A tryptophan in a loop, one of several aromatic residues spread over loops, strands and helices, marks the binding site studied here on UPF0225 protein NCTC13159_02152 from Pseudomonadota. The binder is a nanobody of 117 residues. Every structure is computed, and each verdict rests on a prediction about the interface, with no affinity measured.

Target sequence: MARPDSSRPRAPENEREACPCGGLAFADCCGRYLEHGDIPPTAEALMRSRYTAFVRHDAPYLLDTWAARTRPAALDFADAPQWLGLQVKAHVQHDDTHAEVEFVARYKVGGRAHRLHERSRFERSNDGRWRYIDGDLFE

Starting nanobody: EVQLVESGGGLVQTGGSLRLSCTASGSTFRIIFLGWYRQVPGTQYELVAGITSGGDIDYEDSVKGRFTISRDNAKNTLYLQMNSLKPEDTGMYYCAGLLSGPWVFSWGQGTQVTVSS

Numbering runs sequentially along each chain and follows no antibody scheme. In the starting model, the nanobody's CDR3 loop sets W103 among target residues Y51, F54, W83, F103 and L116. Its CDR1 lies against target V109, H114, L116 and L137, while its D58 and D61 form salt bridges with target R112. Each variant carries mutations in the nanobody and is compared with the working design, the best one so far.

## Variant 1: CDR2 and CDR3

What happens when T52R, G54K and P102F are made together?

The variant is a poorer predicted binder and is set aside. In CDR2, R52 exchanges faint contacts with target Y107 and H114 for one with R115, and K54 gains hydrogen bonds to the backbone of target F138 and E139. In CDR3, F102 rests on target W66 and P72, where proline made only light contact nearby. However, nanobody F33 and L47 lose target V109, and D58 loses target H114. These losses may outweigh the gains, though no single mutation can be blamed.

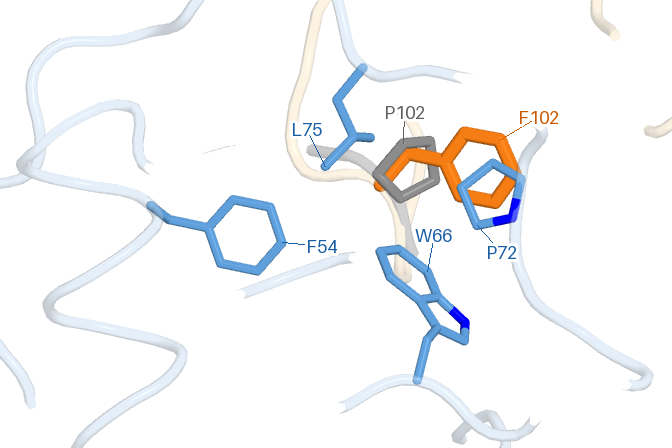
P102F beside target F54, W66, P72 and L75, with the old side chain gray, the new one orange and target residues blue. These views use one predicted model apiece and draw its polar contacts as dashes; only those that persist from model to model count as bonds in the text.

## Variant 2: positions 59, 98 and 102

How does the combination Y59W, L98M and P102A fare?

Its predicted effect is negative, so the working design stands. In CDR2, W59 lacks the backbone hydrogen bond that tyrosine made with target R112. In CDR3, M98 keeps leucine's contacts with target P81 and Y107 and adds W83, while A102 touches the target as lightly as proline did. Nanobody L47 and D58 again lose target V109 and H114, suggesting a looser fit on that side.

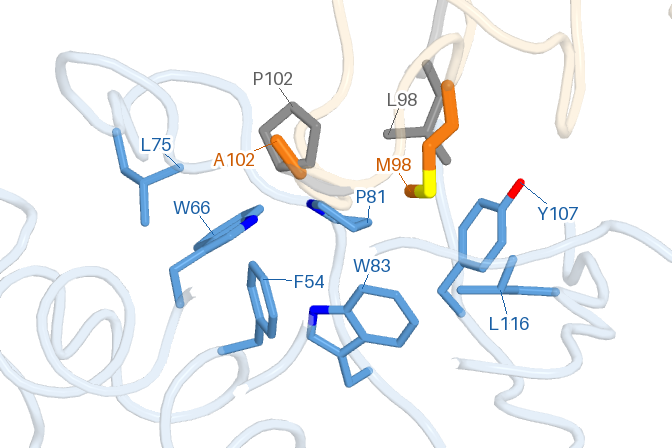
L98M and P102A with target F54, W66, L75, P81, W83, Y107 and L116.

## Variant 3: position 59

What does Y59K do alone?

The predicted effect is neutral, and the mutation is not kept. The backbone hydrogen bond between this CDR2 position and target R112 gives way to a glancing contact. That bond therefore seems to contribute little.

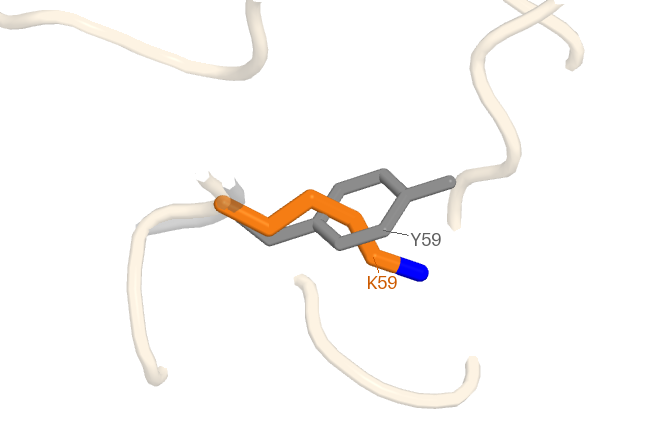
Y59K, with the old binder laid onto the new pose and no target residue near enough to draw.

## Variant 4: position 102

How does P102R compare with the working design?

It is a better predicted binder and becomes the working design. Proline only brushed target F54, W66 and L75, whereas arginine settles against P72 and L75. Its long hydrocarbon stem can plausibly cover these nonpolar residues while the charged tip stays in water. Removing proline also frees the CDR3 backbone, which may matter too.

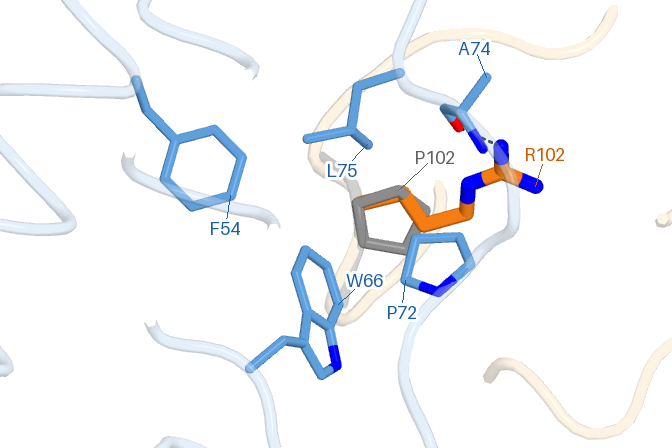
P102R with target F54, W66, P72, A74 and L75.

## Variant 5: positions 53, 59 and 101

What follows from adding S53N, Y59N and G101P?

The predicted effect is positive, and all three are carried forward. In CDR2, N53 turns serine's faint contacts into packing against target L137 and a hydrogen bond to the backbone of F138; N59 still only grazes target R112. In CDR3, P101 lies against target W66 and Y132, which glycine hardly reached. Proline rings often sit well on aromatic faces, but this variant cannot divide the credit. Nanobody R30 also gains target G135, while D61 loses its salt bridge to target R112.

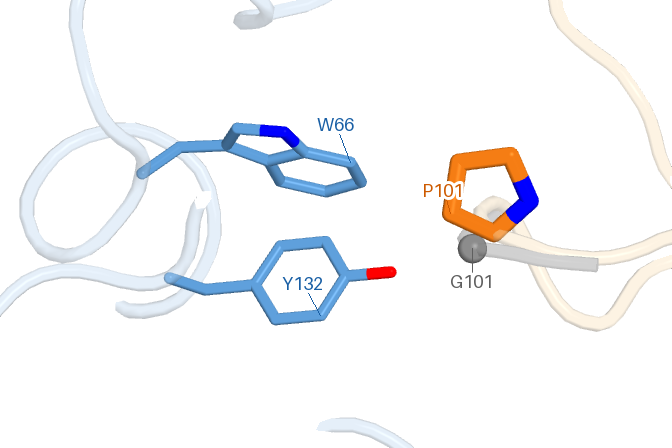
G101P beside target W66 and Y132.

## Variant 6: positions 28 and 102

What is the effect of T28I together with R102P?

This is a much poorer predicted binder, and neither mutation is kept. Position 28 in CDR1 has no steady target contact with either side chain. Proline at 102 still meets target L75, but neighboring P101 loses target Y132, and nanobody R30 loses target G135. The CDR3 mutation is the likelier cause, although this pair does not isolate it.

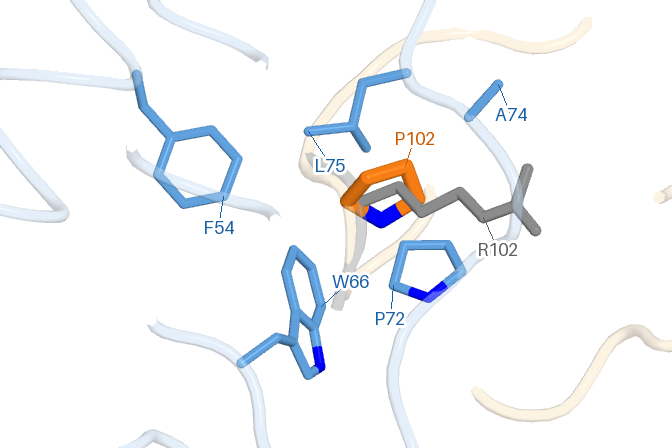
R102P with target F54, W66, P72, A74 and L75.

## Variant 7: position 105

How does F105I in CDR3 turn out?

The predicted effect is negative, so phenylalanine stays. Isoleucine preserves the backbone hydrogen bond with target D79 and the contacts with D79 and V109, even adding P81. Elsewhere, nanobody S100 loses a hydrogen bond to target E118, V104 loses target F77, and R30 loses target G135. A branched side chain may seat the loop less well than a flat ring.

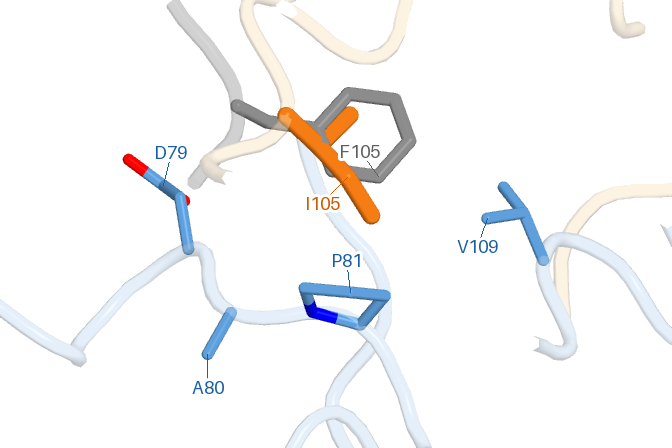
F105I among target D79, A80, P81 and V109.

## Variant 8: CDR1

What do R30Q and F33Q do as a pair?

They give a poorer predicted binder and are dropped. Q30 retains arginine's contact with target L137 and its hydrogen bond to the G135 backbone, but no longer lies against G135. F33 covered target Y107 and V109; Q33 instead hydrogen bonds to Y107 and touches H114. The new polar bond may not repay the lost nonpolar cover, though either mutation could be responsible.

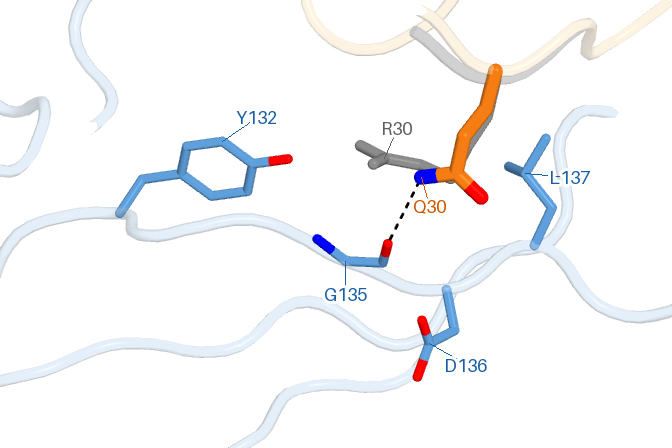
R30Q with target Y132, G135, D136 and L137.

## Variant 9: position 102

What does R102P do by itself?

The predicted effect is strongly negative, and arginine is retained. Proline actually contacts target W66 and P72 as well as L75, and nanobody R30 gains a salt bridge to target D136. Yet P101 again loses target Y132, and R30 loses target G135. Consecutive prolines may hold CDR3 in an unsuitable shape. This mutation alone could account for the result of variant 6.

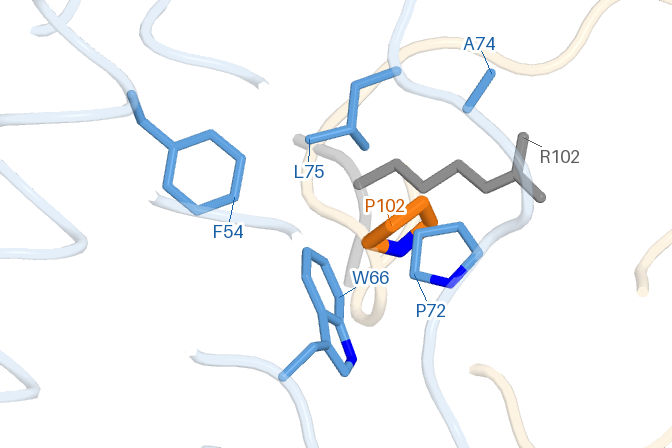
R102P beside target F54, W66, P72, A74 and L75.

## Variant 10: positions 32 and 104

How do I32T and V104L fare together?

The variant is a far poorer predicted binder and is discarded. In CDR1, the smaller, more polar T32 keeps target L116 but trades Y107 for L137. Nanobody F33 also loses Y107, and R30 loses packing against target G135 and L137. In CDR3, the longer L104 keeps target F77 and A80 while trading D79 for D76. Weaker CDR1 packing is a plausible cause, but extra bulk at 104 could contribute.

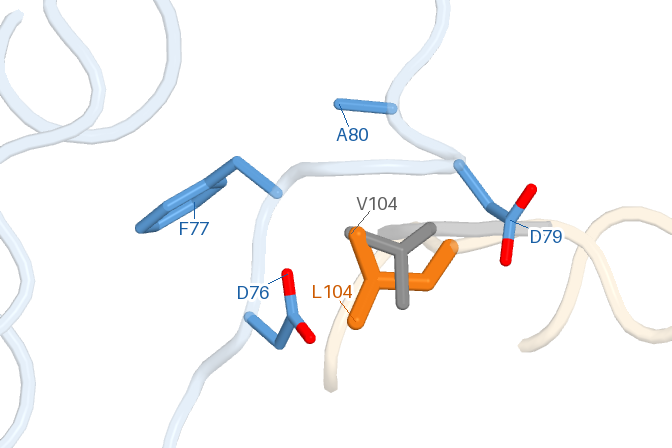
V104L with target D76, F77, D79 and A80.

## Variant 11: positions 32, 53 and 98

What comes of combining I32A, N53D and L98F?

The predicted effect is strongly negative, leaving the working design unchanged. A32 gives up isoleucine's packing against target Y107 and L116, and neighboring F33 loses target Y107 and V109. D53 keeps target L137 but loses the bond to the F138 backbone, as might be expected when an amide donor is removed. F98 adds target W83 to P81 and Y107, without rescuing the combination.

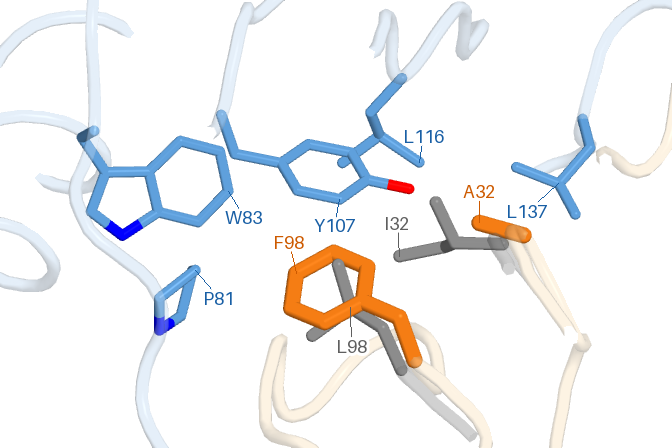
L98F and I32A with target P81, W83, Y107, L116 and L137.

## Variant 12: position 101

What is the result of P101G?

With glycine restored, the nanobody is a poorer predicted binder, so proline stays. Packing against target W66 and Y132 fades to light contact, and nanobody R30 loses its hold on target G135 and L137. This single mutation supports a role for P101 in variant 5, probably through ring packing, loop stiffness or both.

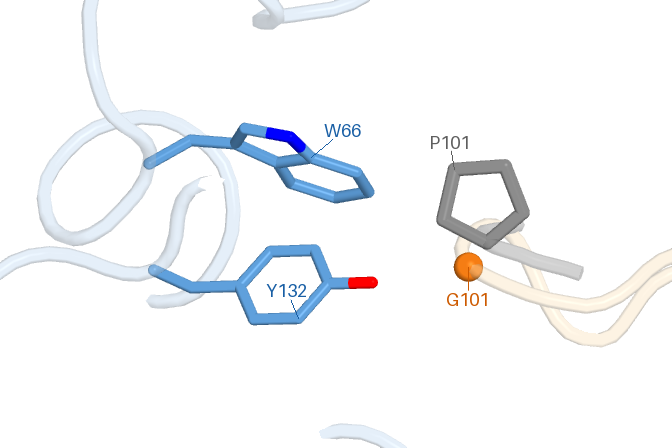
P101G beside target W66 and Y132.

## Variant 13: position 98

How does L98Y perform?

It is a much poorer predicted binder and is not kept. Tyrosine hydrogen bonds to the backbone of target D79 and contacts A80, P81 and V109, but gives up leucine's contact with Y107. Further along CDR3, S100 loses its bond to target E118, W103 loses target Y51, and V104 loses target A80. The larger side chain seems to displace the loop.

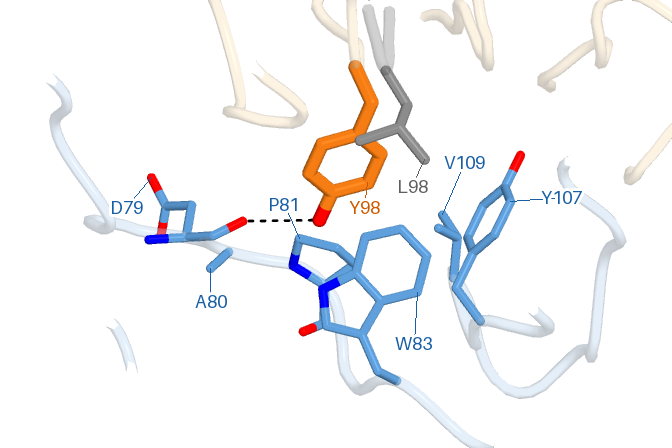
L98Y among target D79, A80, P81, W83, Y107 and V109.

## Variant 14: positions 58 and 104

What happens with D58M and V104T?

The predicted effect is positive, and this variant becomes the working design. In CDR2, M58 stays against target H114 but gives up aspartate's hydrogen bond to it and the salt bridge to R112. In CDR3, T104, similar in shape to valine, keeps target F77 and A80 and loses D79. Nanobody K64 also comes near the like-charged target R112. These contacts do not explain the gain, and neither mutation can claim it alone.

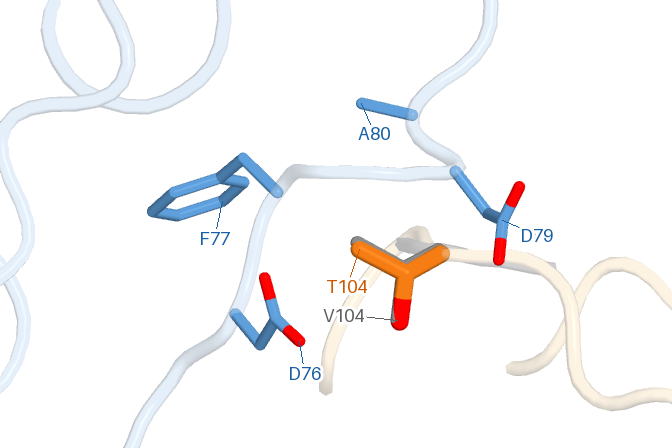
V104T with target D76, F77, D79 and A80.

## Variant 15: positions 101 and 102

What do P101L and R102Q do together?

A far poorer predicted binder results, and both are rejected. L101 keeps target Y132 but exchanges W66 for D134, while Q102 contacts target P72 as well as L75. Nanobody R30 loses its hydrogen bond to target Y132, and S100 loses its bond to target E118. Losing proline's shape may unsettle this region, though glutamine's share is unknown.

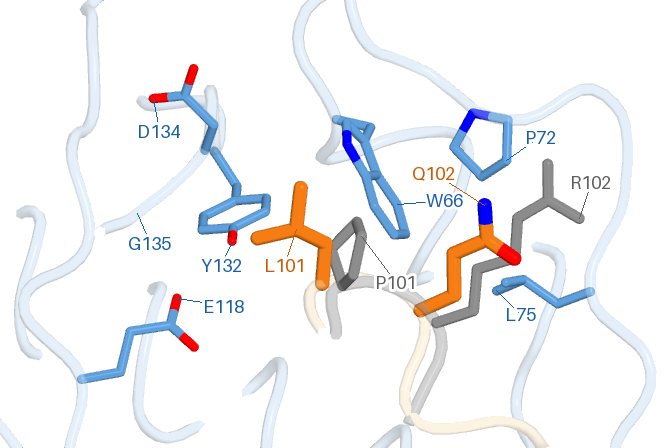
P101L and R102Q with target W66, P72, L75, E118, Y132, D134 and G135.

## The resulting design

The best design is variant 14, carrying S53N, D58M, Y59N, G101P, P102R and V104T. It is a far better predicted binder than the starting nanobody, and its interface is modelled with confidence.

Final sequence: EVQLVESGGGLVQTGGSLRLSCTASGSTFRIIFLGWYRQVPGTQYELVAGITNGGDIMNEDSVKGRFTISRDNAKNTLYLQMNSLKPEDTGMYYCAGLLSPRWTFSWGQGTQVTVSS

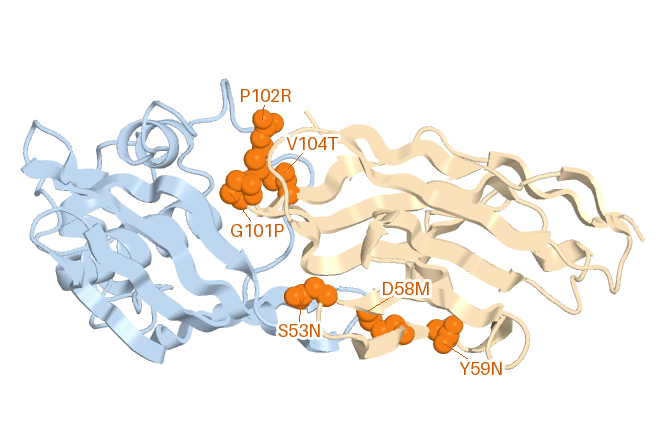
The whole final complex, with the target pale blue, the binder pale orange and side chains that differ from the start as orange spheres.

## What this target wants

The predictions favor an interface centered on CDR3. Nanobody W103, never varied, sits among target Y51, F54, W83, F103 and L116. Around it, they favor proline at 101 against target W66 and Y132, arginine at 102 against L75, leucine at 98 against P81 and Y107, and phenylalanine at 105 against D79 and V109. Position 104 accommodates compact threonine or valine by target F77 and A80, and S100 hydrogen bonds to target E118.

Evidence for the other loops comes mostly from combined mutations. It favors nonpolar I32 and F33 over target Y107, V109 and L116, with R30 and N53 donating hydrogen bonds to the target backbone at G135 and F138. Methionine at 58 is compatible with target H114, and salt bridges to target R112 appear dispensable.

The predictions argue against proline at 102, tyrosine at 98, glycine at 101 and isoleucine at 105, and more tentatively against smaller or polar residues at 32 and 33. They give little reason to pursue a new local contact that costs the neighboring residues their fit.